The binder covers a face of β-strands, flanked by loops, on a prohead protease from unclassified Eubacteriales. Aromatic side chains lie across this surface, mixed with polar and charged ones.

The target sequence, possibly a single domain, is: MNIKQIVNDTLSNDEQLTNLIGQNKIWFIKAPATENPFITFFIYDEYGKLYTDDIEEKTEYKVQVDIWSETDYTEIEERVVEVMENNNFTRASAQDFYEDDSNIYHKVLRYNYIKERGR

The starting design, a 92-residue minibinder, is: EEPPSFDEILSGGYTLSEIFRKLAEYFSTQSEEEIKDELGEPVLRTLLAAIQEYIEEDGISLDEYLEDNGFSDYPNLAEVLKKKYDKLASQQ

Structure prediction before any mutation:
């Protein structure tokens, strides 16, 4: 099981979130041409978290979830936060951006996820 | 064997430093405009948001981050990143 699929399933399997944004609106890094709002996610780091006898027992991943919207994204953000925290993602930070050129809000949510070594 | 495509570089489960190194090689002969066109605005902003976290947490400059990740040999990609970063900073 890889982290990319874990994040995708966590977000895409949540009916409340997909009711807010629509179908096919959650994408790894790059969305196809689609109407906003939409969500992308990115895995931007990983490292060993715990070692026993030089064997990596746990791996920490840094996950970025990006919400893109021309309008108010408060409900979408609140649902993403709840979904991620209920699925063992730990909130690290958040940022807001607005870009003059694109006229789209960009909310960045960052999470840490610790994955246990599989057999 | 075929070199990785742009999408394969982004999807490969690499660290941010590895992604940037692979992107620098991928874009090594492209102009700034060609680089911006292929990345697209959302991907560019996504990557810069991740860089911003490292810069703020470590207390380094963008120039230091780019040098540490080998961008001195790939000036067109470095310039695309610097221009967008400066624009985002000026809008805060």
């Amino acid at each position: 099981m890889n982290i990319k699929q874990i994040v995708n399933d966590t977000l895409s399997n949540d009916e409340q979130l997909t009711n807010l944004i629509g179908q096919n609106k959650i994408w790894f890094i790059k969305a196809p041409a689609t109407e906003n709002p939409f969500i992308t996610f990115f895995i931007y780091d990983e490292y060993g978290k715990l070692y026993t006898d030089d064997i990596e027992e746990k791996t920490e991943y840094k996950v970025q979830v990006d919400i893109w919207s021309e309008t108010d994204y408060t409900e979408i953000e609140e649902r993403v936060v709840e979904v991620m925290e209920n699925n063992n993602f730990t909130r690290a930070s958040a940022q807001d951006f607005y870009e003059d050129d694109s006229n789209i809000y960009h909310k960045v949510l960052r999470y840490n996820y610790i994955k246990e070594r599989g057999r | 064997e075929e070199p990785p495509s742009f999408d394969e570089i982004l999807s490969g489960g690499y660290t941010l430093s590895e992604i940037f190194r692979k992107l620098a090689e991928y874009f090594s002969t492209q102009s700034e405009e060609e680089i911006k066109d292929e990345l697209g605005e959302p991907v560019l902003r996504t990557l810069l948001a991740a860089i911003q976290e490292y810069i703020e947490e470590d207390g380094i400059s963008l120039d230091e981050y780019l040098e540490d990740n080998g961008f001195s040999d790939y000036p067109n990609l470095a310039e695309v990143l610097k221009k967008k970063y400066d624009k985002l900073a000026s809008q805060q």

The binder's helix 4 runs over target Phe42, Tyr44, Trp68 and Phe97, with helices 1, 2 and 6 adding contacts. All structures and binding outcomes here are computed, and none has been tested experimentally. Every edit is made in the binder, starting from the running best.

## Trial 1

After Ser11Val, Lys84Asn and Gln91Tyr, is the binder predicted to attach better? No, far less well. Ser11 and Gln91 only graze the target beforehand, but Lys84 in helix 6 forms a salt bridge with target Glu99, which neutral asparagine cannot do. That may matter, although the variant has no reliable pose to inspect. The starting design remains the running best.

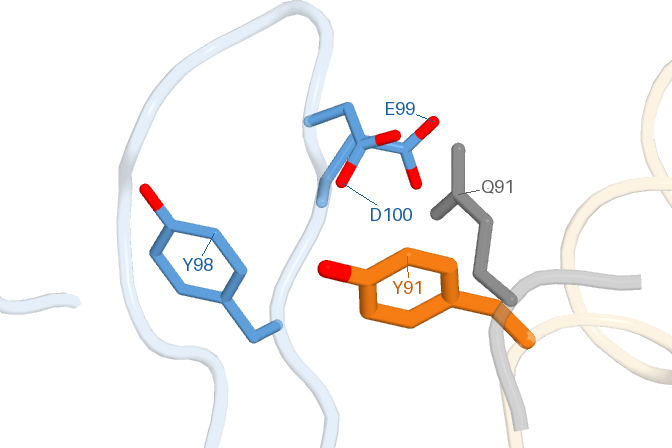
Gln91Tyr, overlaid on the earlier pose near target Tyr98, Glu99 and Asp100, with the old side chain gray, the new one orange and target residues blue. The close-ups each come from a single predicted structure, whose polar contacts are dashed; the description keeps to bonds found in a majority of the models.

## Trial 2

Is predicted binding stronger or weaker with Leu16Gln, Ala50Ser and Tyr54Phe? Weaker. Leu16 and Ala50 originally rest against target Phe42 and Tyr44, and Tyr54 hydrogen-bonds to target Asp45. The edits put polar groups against aromatic rings and remove the tyrosine hydroxyl. Either could hurt, but the new pose is too uncertain to tell. All are dropped.

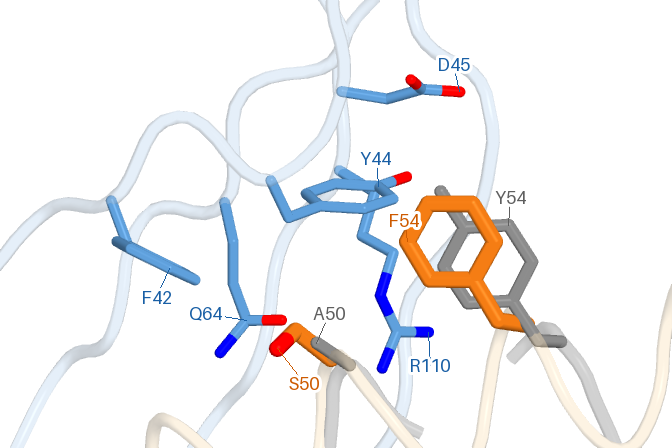
Ala50Ser and Tyr54Phe near target Phe42, Tyr44 and Asp45.

## Trial 3

How do Arg45Met and Leu88Met affect predicted binding? Positively. Arg45 in helix 4 lies against target Trp68 and His106 and pairs with Glu99. Methionine gives up that salt bridge and packs against target Phe97, Glu99 and His106. Met88 in helix 6 also reaches Phe97, whereas leucine only brushed Glu99. Flexible, nonpolar cover for this ring plausibly explains the gain, though neither edit is tested alone. Both enter the running best.

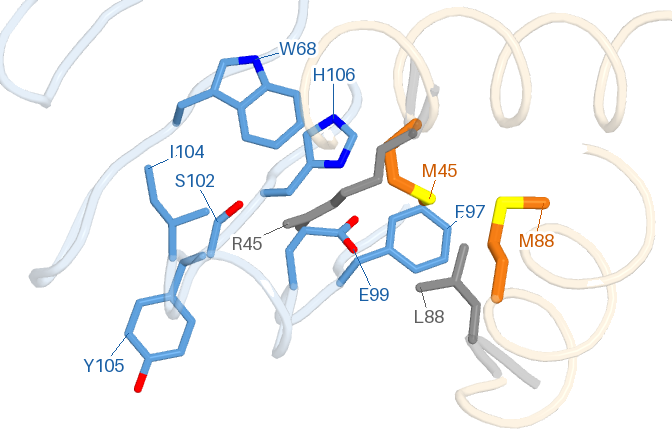
Arg45Met and Leu88Met among target Trp68, Phe97, Glu99 and His106.

## Trial 4

Do Leu10Ile, Pro42Gly and Gln91Arg improve modelled attachment? No, the binder attaches less well. Residue 10 keeps target Ile29 but loses Lys30. Glycine, lacking proline's ring, scarcely reaches target Trp68, and Arg91 loses glutamine's hydrogen bond to the backbone of target Tyr98. Each loss could contribute, and the edits are discarded.

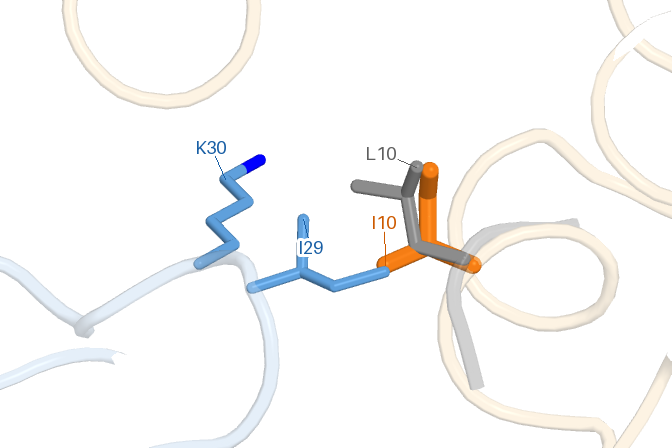
Leu10Ile beside target Ile29 and Lys30.

## Trial 5

Is the Ala49Ser variant expected to bind more strongly or more weakly? More strongly. Serine keeps alanine's backbone hydrogen bond to target Arg110, adds a hydrogen bond to Gln64 and packs against Phe97. Its small hydroxyl apparently finds a polar partner without crowding helix 4. Contacts shift elsewhere too, but this lone edit earns the credit and joins the running best.

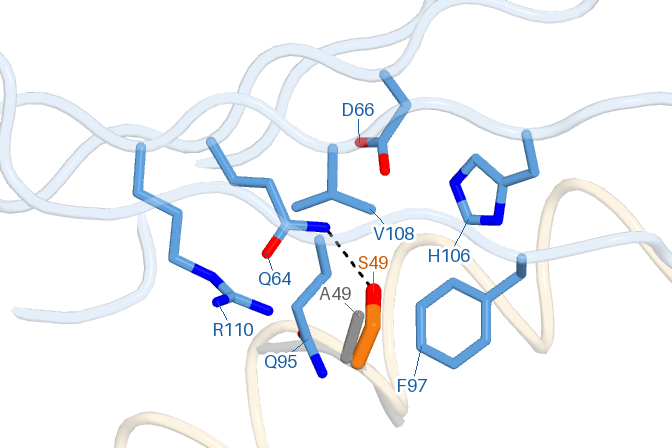
Ala49Ser near target Gln64, Phe97 and Arg110.

## Trial 6

What does Glu41Ile do to predicted binding? It lowers it. Glu41 in helix 4 sits close to the like charges of target Glu99 and Asp101, yet also hydrogen-bonds to Ser102. Isoleucine removes both the repulsion and those bonds, and packs only on Glu99. The trade seems unfavorable in this design, so glutamate stays.

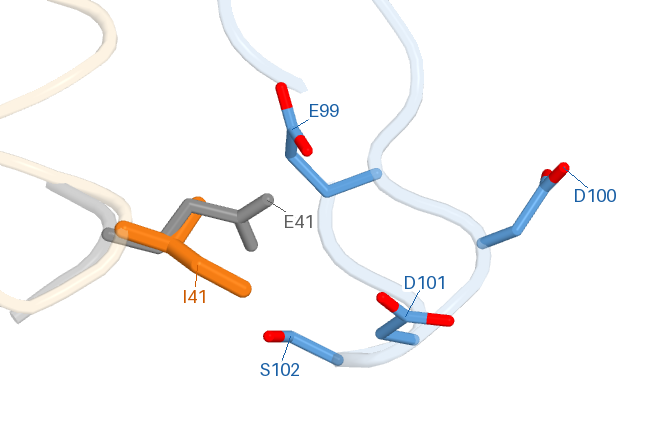
Glu41Ile beside target Glu99, Asp101 and Ser102.

## Trial 7

With Ser11Asn and Ala50Thr, does the modelled binder attach better? No, less well. Asn11 in helix 1 lies against target Phe28, where serine only skimmed Lys4. Thr50 keeps alanine's contacts with target Phe42 and Tyr44, but packs against Gln64 in place of a backbone hydrogen bond. Its branched side chain may be too bulky here. Neither edit is kept.

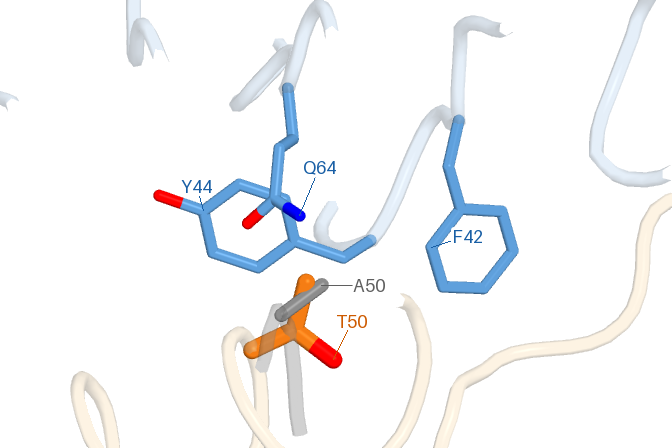
Ala50Thr against target Phe42, Tyr44 and Gln64.

## Trial 8

Is predicted binding stronger or weaker with Ser11Asn alone? Neither; it is about equal. Like serine, asparagine hardly engages the target, just grazing Lys4 and Phe28. This points to Thr50 as the likelier cause of the previous decline. The running best is unchanged.

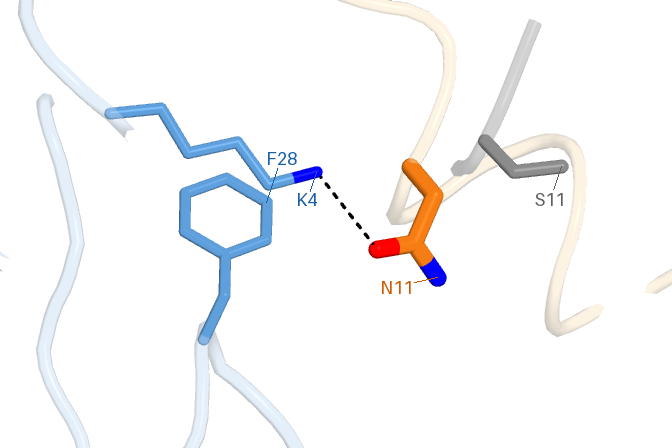
Ser11Asn near target Lys4 and Phe28, with the old binder overlaid on the new pose.

## Trial 9

How is computed binding affected by Ser11Asn, Glu41Ile and Tyr54Met together? Positively. Asn11 now hydrogen-bonds to target Lys4, and Ile41 again trades repulsion and hydrogen bonds for packing on Glu99. Residue 54 in helix 4 shifts from target Asp45 to Tyr44, a suitable partner for nonpolar methionine.

Alone, Ser11Asn is neutral and Glu41Ile unfavorable, so the gain may come from Met54 or from the combination. All three pass into the running best.

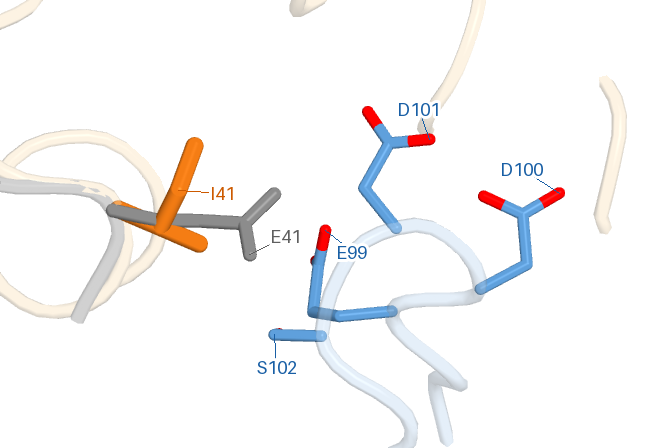
Glu41Ile beside the target loop region from Glu99 to Ser102.

## Trial 10

After Ile41Glu, Pro42Arg and Ser90Ala, is attachment predicted to improve? No, it is far worse. Glu41 again faces the negative charges of target Glu99 and Asp101. Arg42 retains proline's contacts with target Phe38 and Trp68 but brings charge to those rings, and binder Met45 loses Trp68. Residue 90 makes no lasting contact either way. Since glutamate serves in earlier running bests, Arg42 is a reasonable suspect. The edits are dropped.

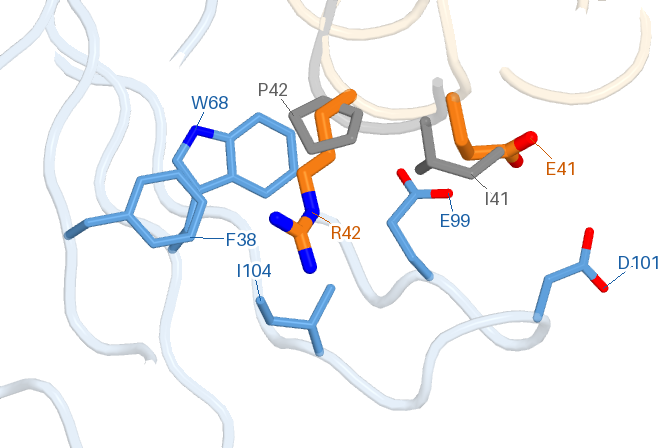
Pro42Arg and Ile41Glu near target Phe38, Trp68, Glu99 and Asp101.

## Trial 11

Does Ala50Thr alone make modelled binding stronger or weaker? Weaker. Threonine adds target Gln64 to alanine's contacts with Phe42 and Tyr44. Binder Thr46 meanwhile loses its backbone hydrogen bond to Gln64, though it gains a hydrogen bond to target Asp66. The extra bulk probably disturbs how the helix sits, so alanine stays.

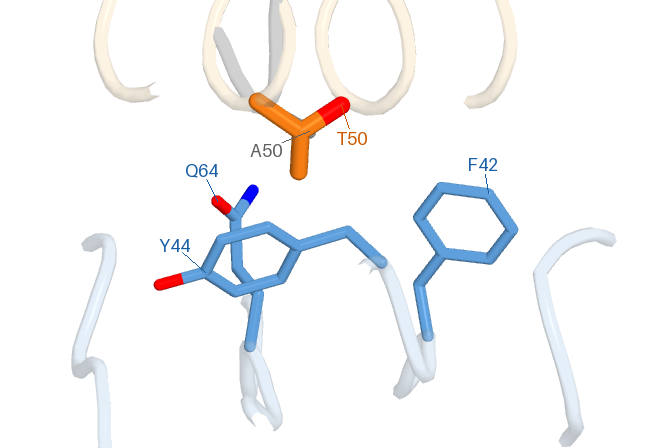
Ala50Thr with target Phe42, Tyr44 and Gln64.

## Trial 12

How does Asp73Asn affect predicted binding? It doesn't, really. This loop position has no steady contact with the target, with or without its charge. The edit is not kept.

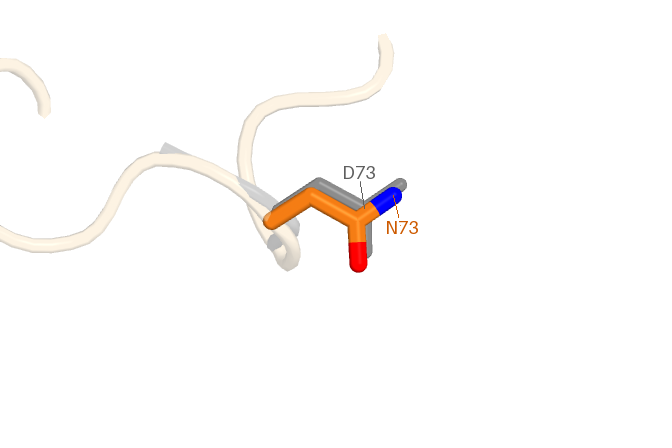
Asp73Asn, with no target residue close enough to draw.

## Trial 13

Is the binder expected to attach better with Ala50Thr and Glu67Lys? No, less well. Thr50 again adds contact with target Gln64, and binder Thr46 loses its backbone bond there. Residue 67 in helix 5 stays off the interface with either charge, so threonine probably accounts for the decline. Both are discarded.

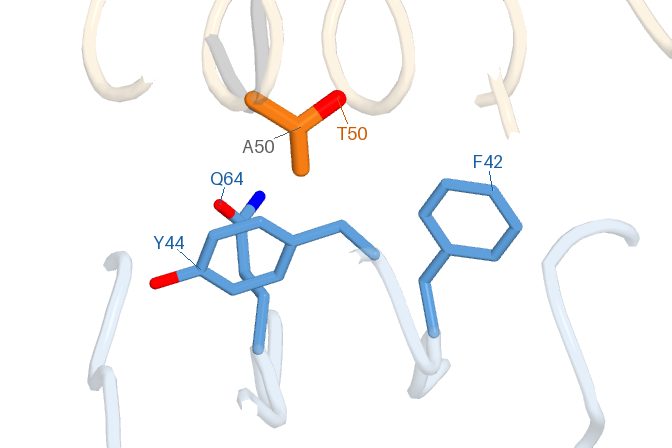
Ala50Thr next to target Phe42, Tyr44 and Gln64.

## Trial 14

Is computed binding stronger or weaker with Ile19Leu and Thr29Asp? About equal. Leucine in helix 2 covers target Phe42 as isoleucine does, suggesting that either nonpolar shape fits. Binder loop residue 29 has no lasting contact before or after. The running best stands.

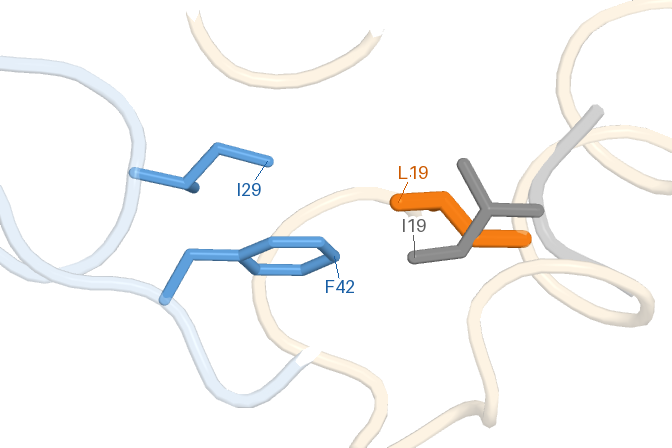
Ile19Leu near target Ile29 and Phe42.

## Trial 15

What is the predicted effect of Ala24Val on binding? It is negative. Neither residue at this helix 2 position steadily touches the target, so contacts offer no explanation. Valine is less suited to helices and might unsettle the fold. Alanine stays.

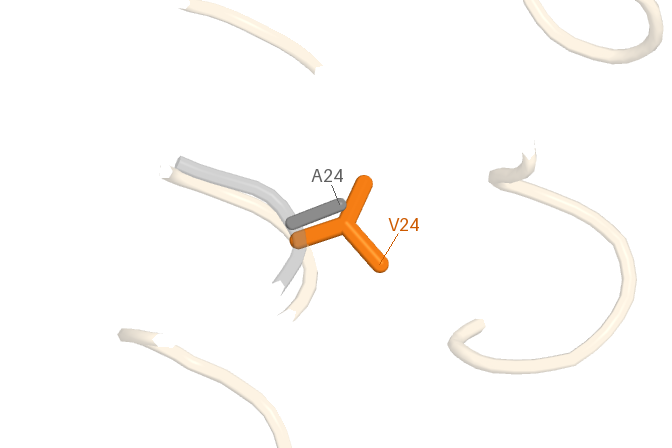
Ala24Val, with no target residue near enough to show.

## Trial 16

Do Ile55Ala and Lys84Gln help the modelled binder attach? No, it attaches far less well. Gln84 loses lysine's salt bridge and only skims target Glu99. This echoes trial 1, though neither trial isolates the lysine. Residue 55 in helix 4 stays off the interface, but shrinking it could loosen the binder's own packing. Neither edit is kept.

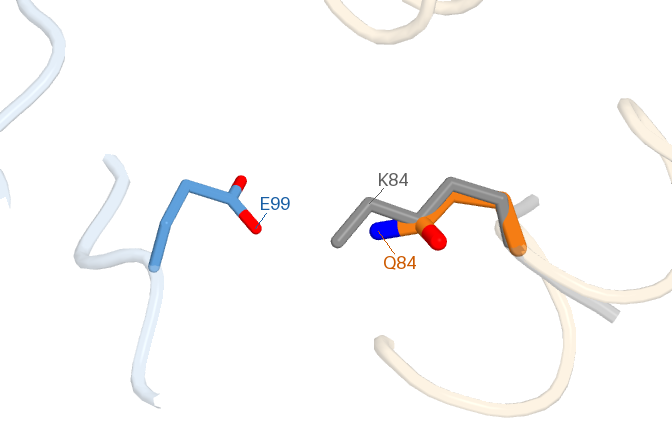
Lys84Gln beside target Glu99.

## Trial 17

With Asp7Tyr and Met45Ser, is predicted binding stronger or weaker? Much weaker. Tyr7 in helix 1 forfeits aspartate's salt bridge to target Lys30. Ser45 hydrogen-bonds to target Glu99 but abandons methionine's packing against Trp68, Phe97 and His106. The new bond seems poor compensation for these losses, and both edits are dropped.

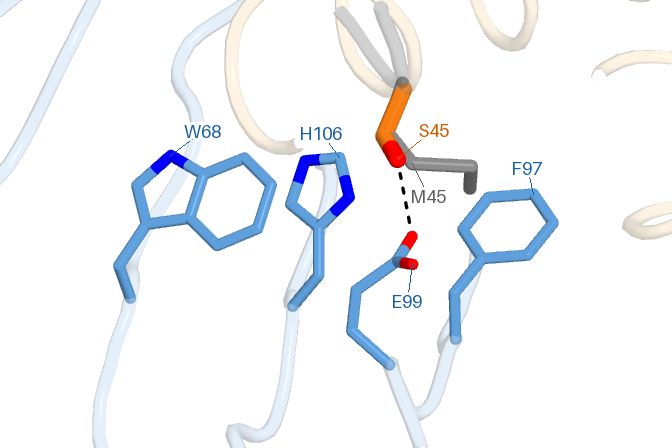
Met45Ser among target Trp68, Phe97, Glu99 and His106.

## Trial 18

How do Met45Phe and Glu53Lys affect computed binding? Very negatively. Phe45 touches the same target rings as methionine, though it may fit them less easily. Lys53 in helix 4 keeps target Tyr44 but loses glutamate's salt bridge to Arg110 and hydrogen bond to Ser93. Reversing the charge beside an arginine is the likelier cause, although it is not isolated. The running best is retained.

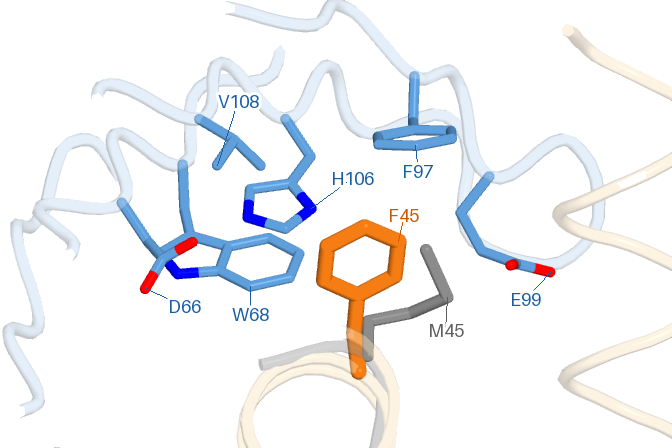
Met45Phe near target Trp68, Phe97 and His106.

## What the target wants

The overall best comes from trial 9 and carries Ser11Asn, Glu41Ile, Arg45Met, Ala49Ser, Tyr54Met and Leu88Met. It is predicted to bind far better than the start, with a confidently modelled interface.

Its sequence is: EEPPSFDEILNGGYTLSEIFRKLAEYFSTQSEEEIKDELGIPVLMTLLSAIQEMIEEDGISLDEYLEDNGFSDYPNLAEVLKKKYDKMASQQ

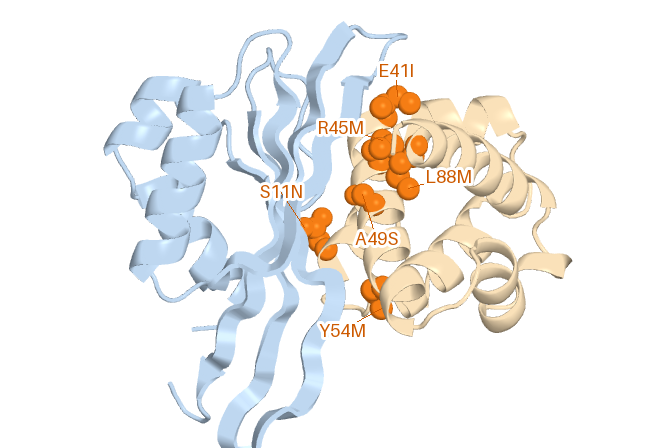
The final complex, with the target pale blue, the binder pale orange and side chains that differ from the start as orange spheres.

The predictions favor nonpolar cover for the target's aromatic rings. Binder Met45 and Met88 meet target Phe97, with Pro42 on Trp68, Met54 on Tyr44, and Leu16, Leu47 and isoleucine or leucine at 19 on Phe42. The middle of helix 4 appears to need small side chains: serine at 49 to bond with target Gln64, and alanine at 50.

Around this center, the favored designs pair opposite charges: binder Asp7 with target Lys30, Glu53 with Arg110, and Lys84 with Glu99. Ile41 is favored only in company with Asn11 and Met54.

The clearest things to avoid are threonine at 50 and, away from the interface, valine at 24. Variants that replace Pro42 or Met45, or break those charge pairs, are also predicted to bind worse, though that evidence comes from combined edits.